# Exploring a helical minibinder for a Ferrovibrio response regulator

A methionine sits on a helix of this Ferrovibrio response regulator, with leucines and a valine for company and aspartates nearby. That mix of oily and acidic side chains was the site for a 64-residue minibinder with two helices.

Target sequence: MPHTHMMMLAAQQPPKAAVVLVVEDDDLVRLMTVDYLESCGYLVLEADNAAKARAWFERQAIDLMFTDVQMPGDMDGIALAEWARANHPTVPVIVTSGVASELARYAAGLMMAKPYDLDAVHARIQAALGKRILPSG

Starting binder: EREEERRFIEEIKREVREAFREYRRARAANGGNPEDDPSVRRAALIFQALWALYYLMREEARAA

Co-folded model of the target and the binder:
């Protein structure tokens, strides 16, 4: 017996693919991550550096950012995550690193050690987005 | 000069790209559900193994 659909369709909000921004400088890793997440049903934006990532925030709403720490350019991924927290505080950020000291220094949000399994990325994104439950108003 | 090492890394990169392409092709033929088809599962395993190898080698090269 279905437990009522009183799961609170709190808003008549239509289903919409979550917008995930992937920030990764390695073309191969970025391509595979984007392709996998698109297959999971996300609308995926991509950037190969922090400046392009910040430009995406100016152009549209982003539901989650997934970023590598080690990137060439004006910001690394921790600096980018801190920028996003200051300027877009409702957007969860997942940060990945292959360097344990970097992981230990970033205290907020979800961290993933490299190498990571693509299924684990999807699960962590779902968990982060799940904490953004719609207000029951 | 370690020309052989650079050549080896480029070979792994090429193998990852080919495995990825194989995986995408197999998945498209089966609606993208690896659990429904052994050939899709096999392609996914090969791709994941090569991707993990490339990733670790890349991280070691960056650290050096």
């Amino acid at each position: 017996m279905p437990h009522t659909h009183m799961m609170m369709l709190a808003a008549q909000q239509p289903p919409k693919a979550a917008v995930v921004l992937v920030v990764e400088d390695d073309d191969l890793v970025r391509l595979m991550t984007v392709d996998y997440l698109e297959s999971c049903g996300y609308l995926v934006l991509e950037a190969d550096n922090a400046a392009k990532a910040r430009a995406w925030f100016e152009r549209q709403a982003i539901d989650l950012m997934f970023t590598d720490v080690q990137m060439p350019g004006d910001m690394d991924g921790i600096a980018l995550a801190e920028w996003a927290r200051a300027n877009h505080p409702t957007v969860p950020v997942i940060v990945t690193s292959g360097v344990a000291s970097e992981l230990a220094r970033y205290a907020a949000g979800l961290m993933m050690a490299k190498p990571y399994d693509l299924d684990a990325v999807h699960a962590r994104i779902q968990a982060a987005l799940g904490k953004r439950i719609l207000p029951s108003g | 000069e370690r020309e052989e090492e650079r050549r080896f890394i480029e070979e792994i990169k090429r193998e990852v790209r080919e495995a990825f392409r194989e995986y995408r092709r197999a998945r498209a033929a089966n609606g993208g559900n690896p659990e429904d088809d052994p050939s899709v599962r096999r392609a996914a395993l090969i791709f994941q193994a090569l991707w993990a190898l490339y990733y670790l080698m890349r991280e070691e090269a960056r650290a050096a």

All structures and binding outcomes here were computational predictions, not measurements. Every mutation was in the binder, and each variant was compared with the reference, the best design up to that point.

## p.Val16Leu and p.Gln48Lys

The first variant changed Val16 in helix 1 and Gln48 in helix 2. Neither had dependable contacts, since the model could not place the starting binder with confidence.

The variant was more likely to bind, by the model, and became the reference. Leu16 lay against target Leu28 and Met32, while Lys48 formed a salt bridge with target Asp119. A longer hydrophobe and a complementary charge may both have helped.

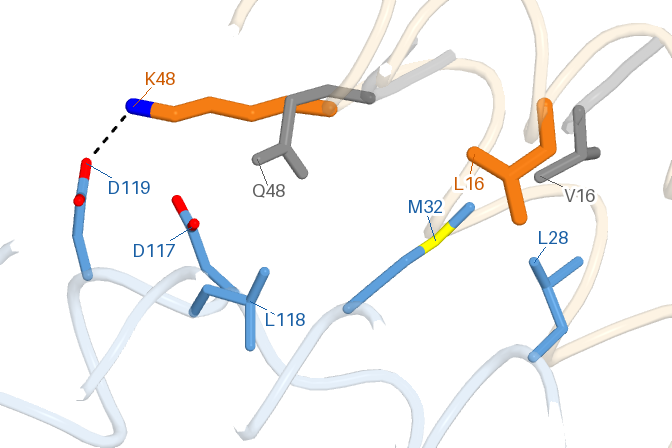
Mutations p.Val16Leu and p.Gln48Lys near target Leu28, Met32 and Asp119, with old side chains gray, new ones orange and target residues blue. Only one of the repeated predictions is pictured each time, with dashes for its possible hydrogen bonds; the description keeps to bonds found in a majority of the models.

## p.Leu16Trp

Leu16, resting on target Leu28 and Met32, was enlarged to tryptophan.

The result was far superior by the score and was carried forward. Trp16 met target Met32 and Leu118 and hydrogen-bonded to Asp35. The pose shifted: binder Ile12, Arg27 and Phe47 gained contacts, while Arg17, Phe20 and Arg24 lost some. The gain may have reflected this rearrangement as much as the larger ring.

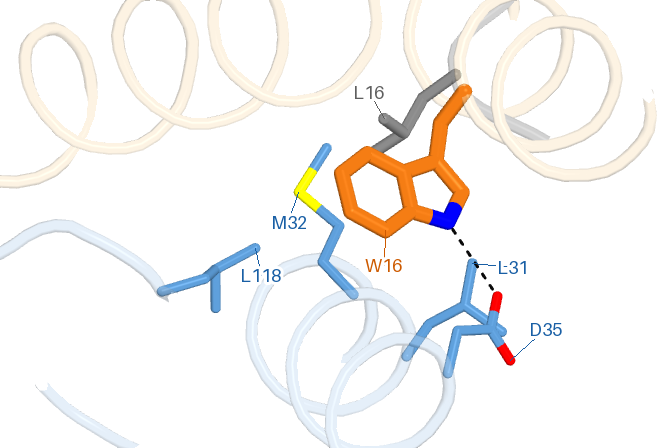
Mutation p.Leu16Trp near target Met32, Asp35 and Leu118, with the old binder laid onto the new pose.

## p.Tyr23Trp, p.Tyr55Gln and p.Arg58Lys

In helix 1, Tyr23 grazed target Ser39. In helix 2, Tyr55 covered target Val29, Lys114, Pro115 and Tyr116, and Arg58 paired with target Glu24 and Asp68.

Replacing all three left the score about level, so the reference stayed. Trp23 remained peripheral, Gln55 traded target Val29 for a hydrogen bond to the Tyr116 backbone, and Lys58 paired with target Asp26 instead. Gains and losses may have cancelled.

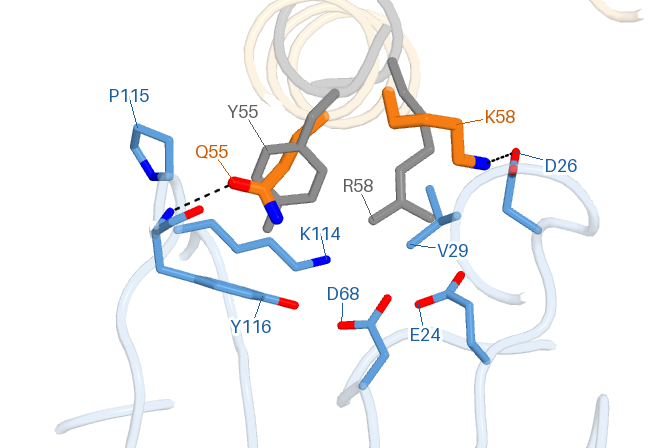
Mutations p.Arg58Lys and p.Tyr55Gln near target Glu24, Asp26, Val29 and Tyr116.

## p.Tyr54Val

Tyr54, in helix 2, hydrogen-bonded to target Asp26 and leaned on Leu28 and Val29.

With valine there, the model judged binding less likely. Val54 touched target Leu28, Val29 and Met32 but lost Asp26, and binder Trp16 left target Leu118. Tyrosine probably suited this boundary because it offered a ring to the hydrophobes and a hydroxyl to the acid.

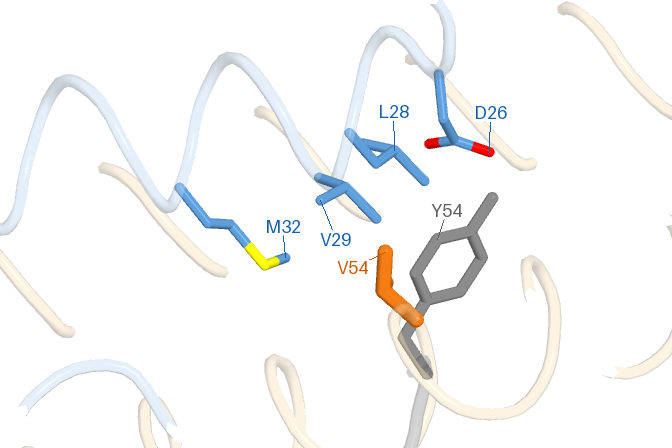
Mutation p.Tyr54Val near target Asp26, Leu28, Val29 and Met32.

## p.Tyr55Gln

This time Tyr55, spanning target Val29 and Lys114 through Tyr116, was replaced alone.

The variant was inferior by the score. Gln55 touched target Pro115 and bonded to the Tyr116 backbone, but binder Trp16 and Arg27 lost their hydrogen bonds. In this setting, the new bond apparently did not repay those losses and the missing ring.

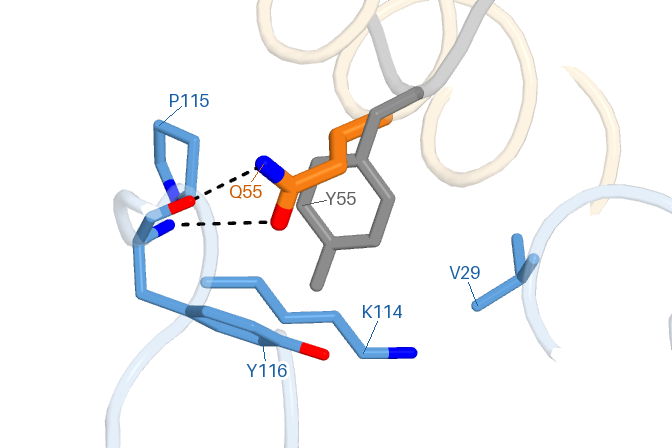
Mutation p.Tyr55Gln near target Val29, Lys114, Pro115 and Tyr116.

## p.Ala44Lys

Ala44, in helix 2, had no steady contact with the target before it became lysine.

By the model, this variant was far less likely to bind. Lys44 only brushed target Tyr36 and found no acidic partner, and binder Ile12 left target Leu28. These small changes did not explain so large a drop.

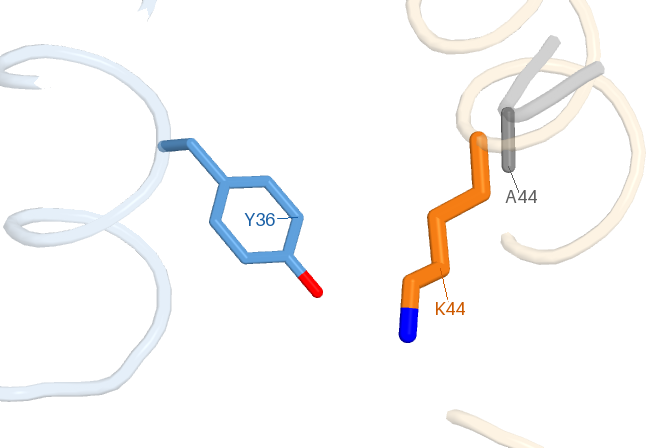
Mutation p.Ala44Lys near target Tyr36.

## p.Trp16Leu, p.Ala44Lys and p.Tyr55Gln

This variant changed Trp16, which touched target Met32, Asp35 and Leu118, along with the contact-free Ala44 and Tyr55, which covered target Val29 and the loop around Pro115.

The combination was superior by the score and became the reference. Leu16 returned to target Leu28 and Met32, Lys44 reached target Asp119, and Gln55 bonded to the target's Tyr116 backbone. Binder Arg17, Phe20 and Arg24 regained partners they had lost when tryptophan arrived.

Both Lys44 and Gln55 had lowered the score when added singly alongside Trp16. Leucine may have allowed a seating that suited them, though no single mutation could take the credit.

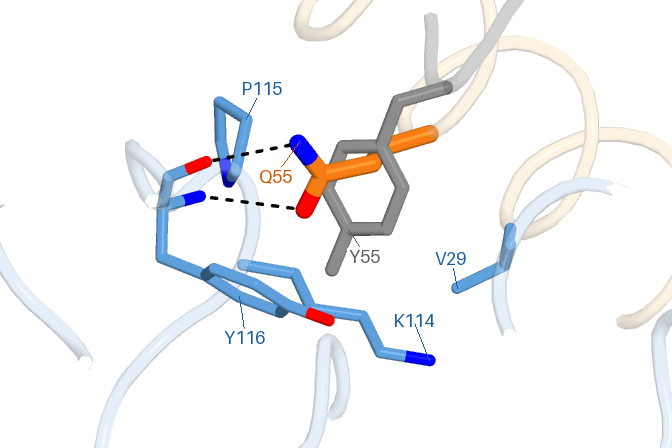
Mutation p.Tyr55Gln near target Val29, Lys114, Pro115 and Tyr116.

## p.Arg62Lys

Arg62, at the end of helix 2, paired with target Asp25 and Asp68 and bonded to the Gln70 backbone, close to the like charge of Lys114.

Lysine was about as likely to bind, by the model, and was not adopted. It kept the salt bridge to target Asp68 but lost Asp25 and the backbone bond, suggesting that arginine's extra links added little.

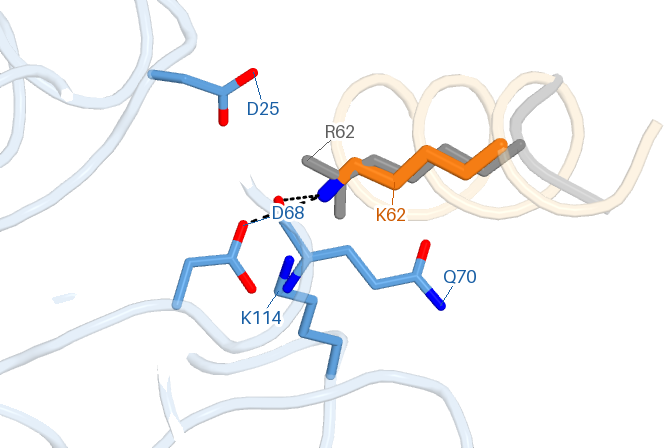
Mutation p.Arg62Lys near target Asp25, Asp68, Gln70 and Lys114.

## p.Lys13Thr, p.Leu16Ala and p.Tyr54Arg

All three original residues touched target Leu28. Leu16 also met target Met32, and Tyr54 reached target Asp26 and Val29.

The variant was far inferior by the score, and the model could no longer place it reliably. Shortening two side chains and charging a third probably stripped the cover from the hydrophobic patch, but their separate effects were unknown.

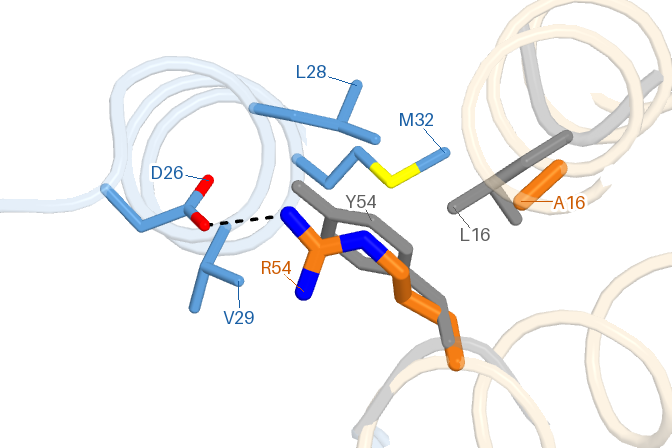
Mutations p.Tyr54Arg and p.Leu16Ala near target Asp26, Leu28, Val29 and Met32.

## p.Trp51Phe

Trp51, in helix 2, sat among target Val29, Met32, Tyr116 and Leu118 and hydrogen-bonded to the Tyr116 backbone.

Phenylalanine made binding more likely, by the model, and was carried forward. Phe51 kept those neighbours without the hydrogen bond. Binder Phe20 gained target Leu31 and Arg27 paired with target Asp35, although a few contacts slipped, including binder Leu16 with target Leu28. The smaller ring may have let the helices settle more comfortably.

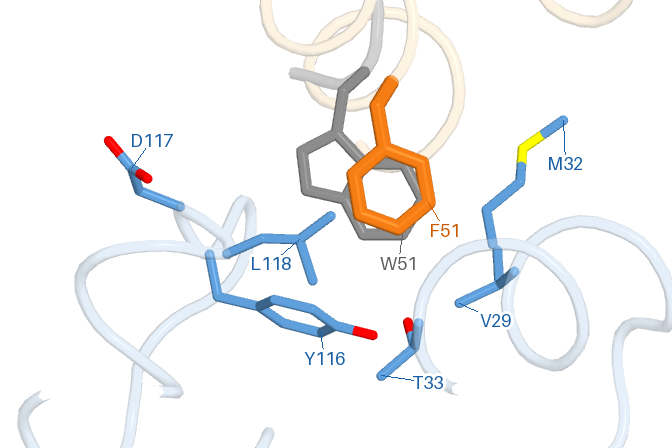
Mutation p.Trp51Phe near target Val29, Met32, Tyr116 and Leu118.

## p.Arg62Lys alongside Phe51

Arg62 still engaged target Asp25, Asp68 and Gln70 when lysine was tried in the new reference.

The score hardly moved, and arginine stayed. Lys62 again held target Asp68 and touched Gln70, so a positive charge seemed sufficient.

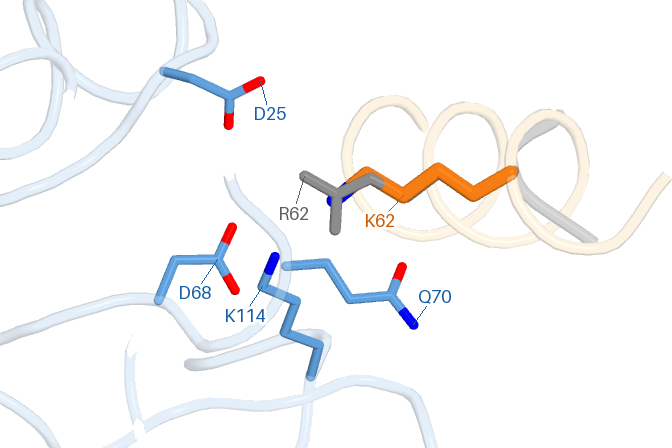
Mutation p.Arg62Lys near target Asp25, Asp68, Gln70 and Lys114.

## p.Phe20His and p.Arg62Lys

Phe20, in helix 1, lay across target Leu31, Met32 and Asp35. It was changed together with Arg62, the partner of target Asp25, Asp68 and Gln70.

The model found this pair neither more nor less likely to bind. His20 gave up target Leu31 but hydrogen-bonded to Asp35, plausibly an even exchange. Lys62 kept target Asp68 while losing Asp25 and Gln70.

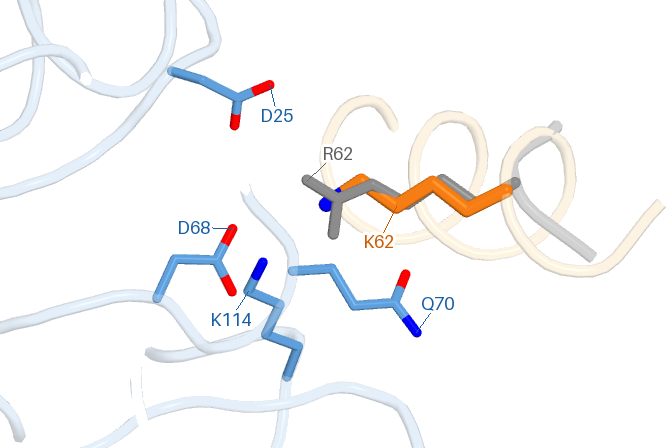
Mutation p.Arg62Lys near target Asp25, Asp68, Gln70 and Lys114.

## p.Arg17Leu, p.Phe20His and p.Arg62Lys

The same changes, beside target Met32 and Asp68 respectively, were joined by one at Arg17, which touched target Leu28 from helix 1.

By the score, this was roughly a tie. Leu17 reached target Leu28 and Met32, and His20 and Lys62 behaved as before, but binder Arg58 lost target Glu24 and Asp25. Any benefit from extra hydrophobic contact may have been offset.

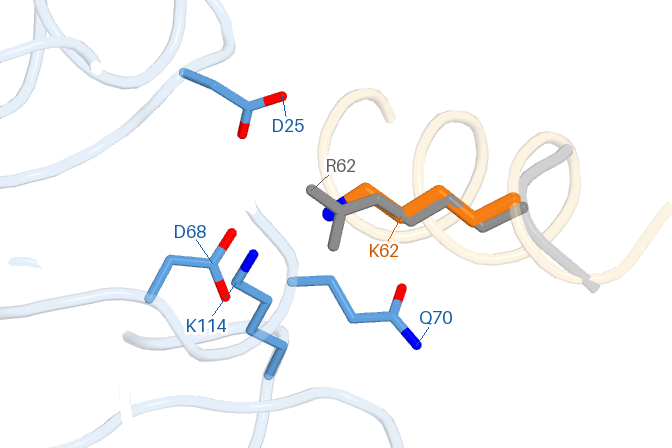
Mutation p.Arg62Lys near target Asp25, Asp68, Gln70 and Lys114.

## p.Arg58Lys

Arg58 formed salt bridges with target Glu24, Asp25 and Asp26, while lying near Lys114.

Swapping in lysine left the modelled chance of binding about the same. Lys58 lost target Asp25 but kept Glu24 and Asp26 and no longer crowded Lys114. The acidic cluster appeared to accept either positive side chain.

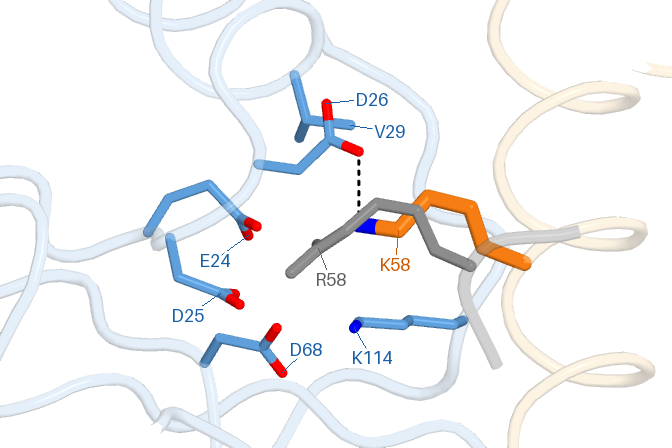
Mutation p.Arg58Lys near target Glu24, Asp25, Asp26 and Lys114.

## p.Phe20Leu, p.Lys48Phe and p.Leu56Met

Phe20 covered target Leu31, Met32 and Asp35. In helix 2, Lys48 paired with target Asp117 and Asp119, and Leu56 touched target Pro115.

This variant was less likely to bind, by the model. Leu20 lost target Leu31, Met56 stayed on target Pro115, and binder Arg27 lost target Asp35 and Ser39. Phe48 touched target Tyr36 and Asp117 through Asp119, but could form no salt bridges. Placing an oily ring between acids was a plausible cost, though it was not tested alone.

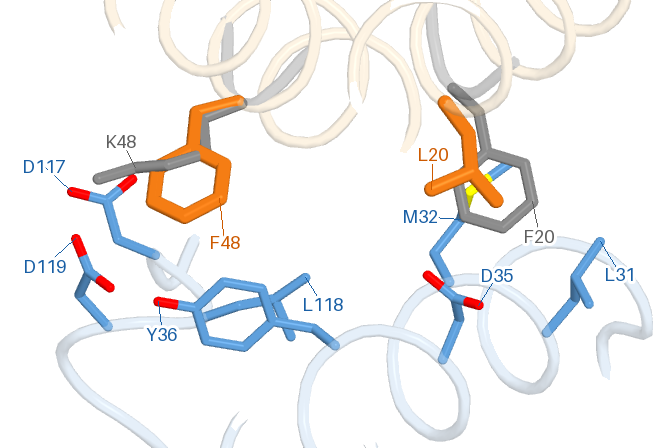
Mutations p.Lys48Phe and p.Phe20Leu near target Leu31, Met32, Asp117 and Asp119.

## p.Glu1Gly, p.Arg17Leu and p.Arg58Lys

Glu1, at the binder's tip, had no steady partner. Arg17 touched target Leu28, and Arg58 engaged target Glu24 through Asp26.

The variant was neither superior nor inferior by the score. Gly1 also lacked a partner, Leu17 skimmed target Leu28 and Met32, and Lys58 paired only with target Asp26. Arginine's wider network again seemed dispensable.

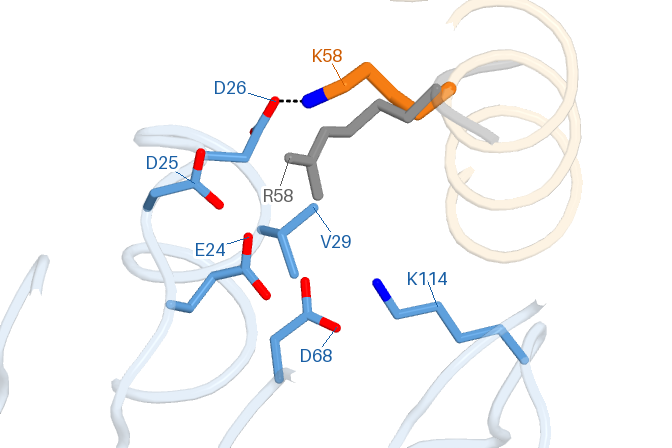
Mutation p.Arg58Lys near target Glu24, Asp25, Asp26 and Lys114.

## p.Phe20His

Here Phe20, over target Leu31, Met32 and Asp35, was the only residue changed.

Histidine was about as likely to bind, by the model, and the reference stood. His20 again exchanged target Leu31 for a hydrogen bond to Asp35, supporting the idea that either ring suited this edge of the patch.

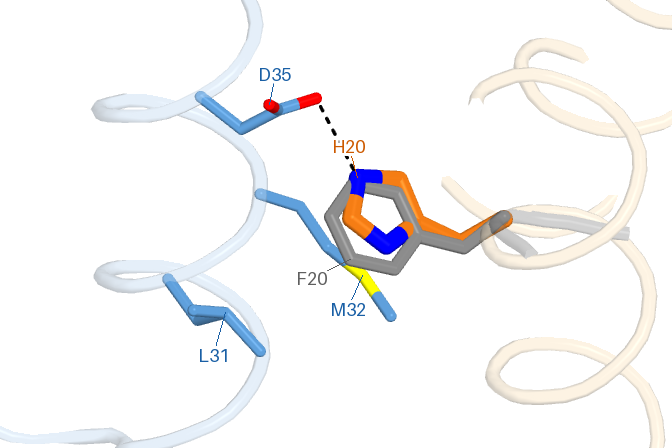
Mutation p.Phe20His near target Leu31, Met32 and Asp35.

## The resulting design

The best design was the variant that introduced Phe51. It carried p.Val16Leu, p.Ala44Lys, p.Gln48Lys, p.Trp51Phe and p.Tyr55Gln, had a confidently predicted interface, and was far superior to the start by the score.

Final binder: EREEERRFIEEIKRELREAFREYRRARAANGGNPEDDPSVRRAKLIFKALFALYQLMREEARAA

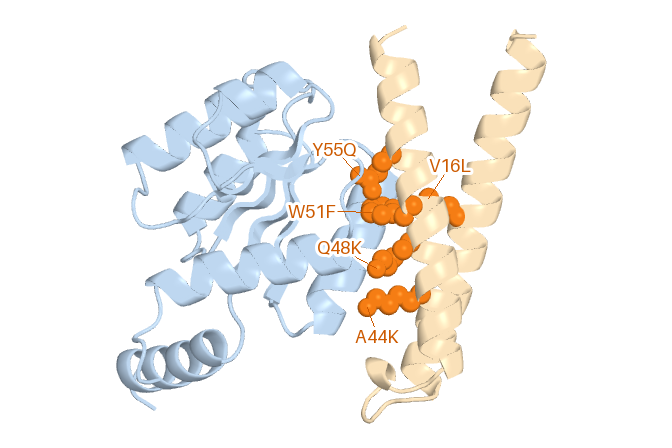
The final complex, with the target pale blue, the binder pale orange and side chains that differ from the start as orange spheres.

## What this target wants from a binder

The predictions favored a hydrophobic centre over target Leu28, Val29, Met32 and Leu118, supplied by binder Leu16, Phe20, Phe47, Phe51 and Tyr54. Phenylalanine beat tryptophan at 51, tyrosine beat valine at 54, and position 20 accepted phenylalanine or histidine.

Around that centre, they favored positive charges: binder Lys44 and Lys48 by target Asp117 and Asp119, Arg24 and Arg27 by target Asp35, and arginine or lysine at 58 and 62 facing target Glu24 through Asp26 and Asp68. Binder Gln55 bonded to the target's Tyr116 backbone.

The predictions argued against removing the Tyr54 ring and, less directly, against alanine at 16 or a hydrophobe at 48. They also favored choosing residues together: Lys44 and Gln55 each hurt when added alone beside Trp16, yet both belonged to the best design with Leu16.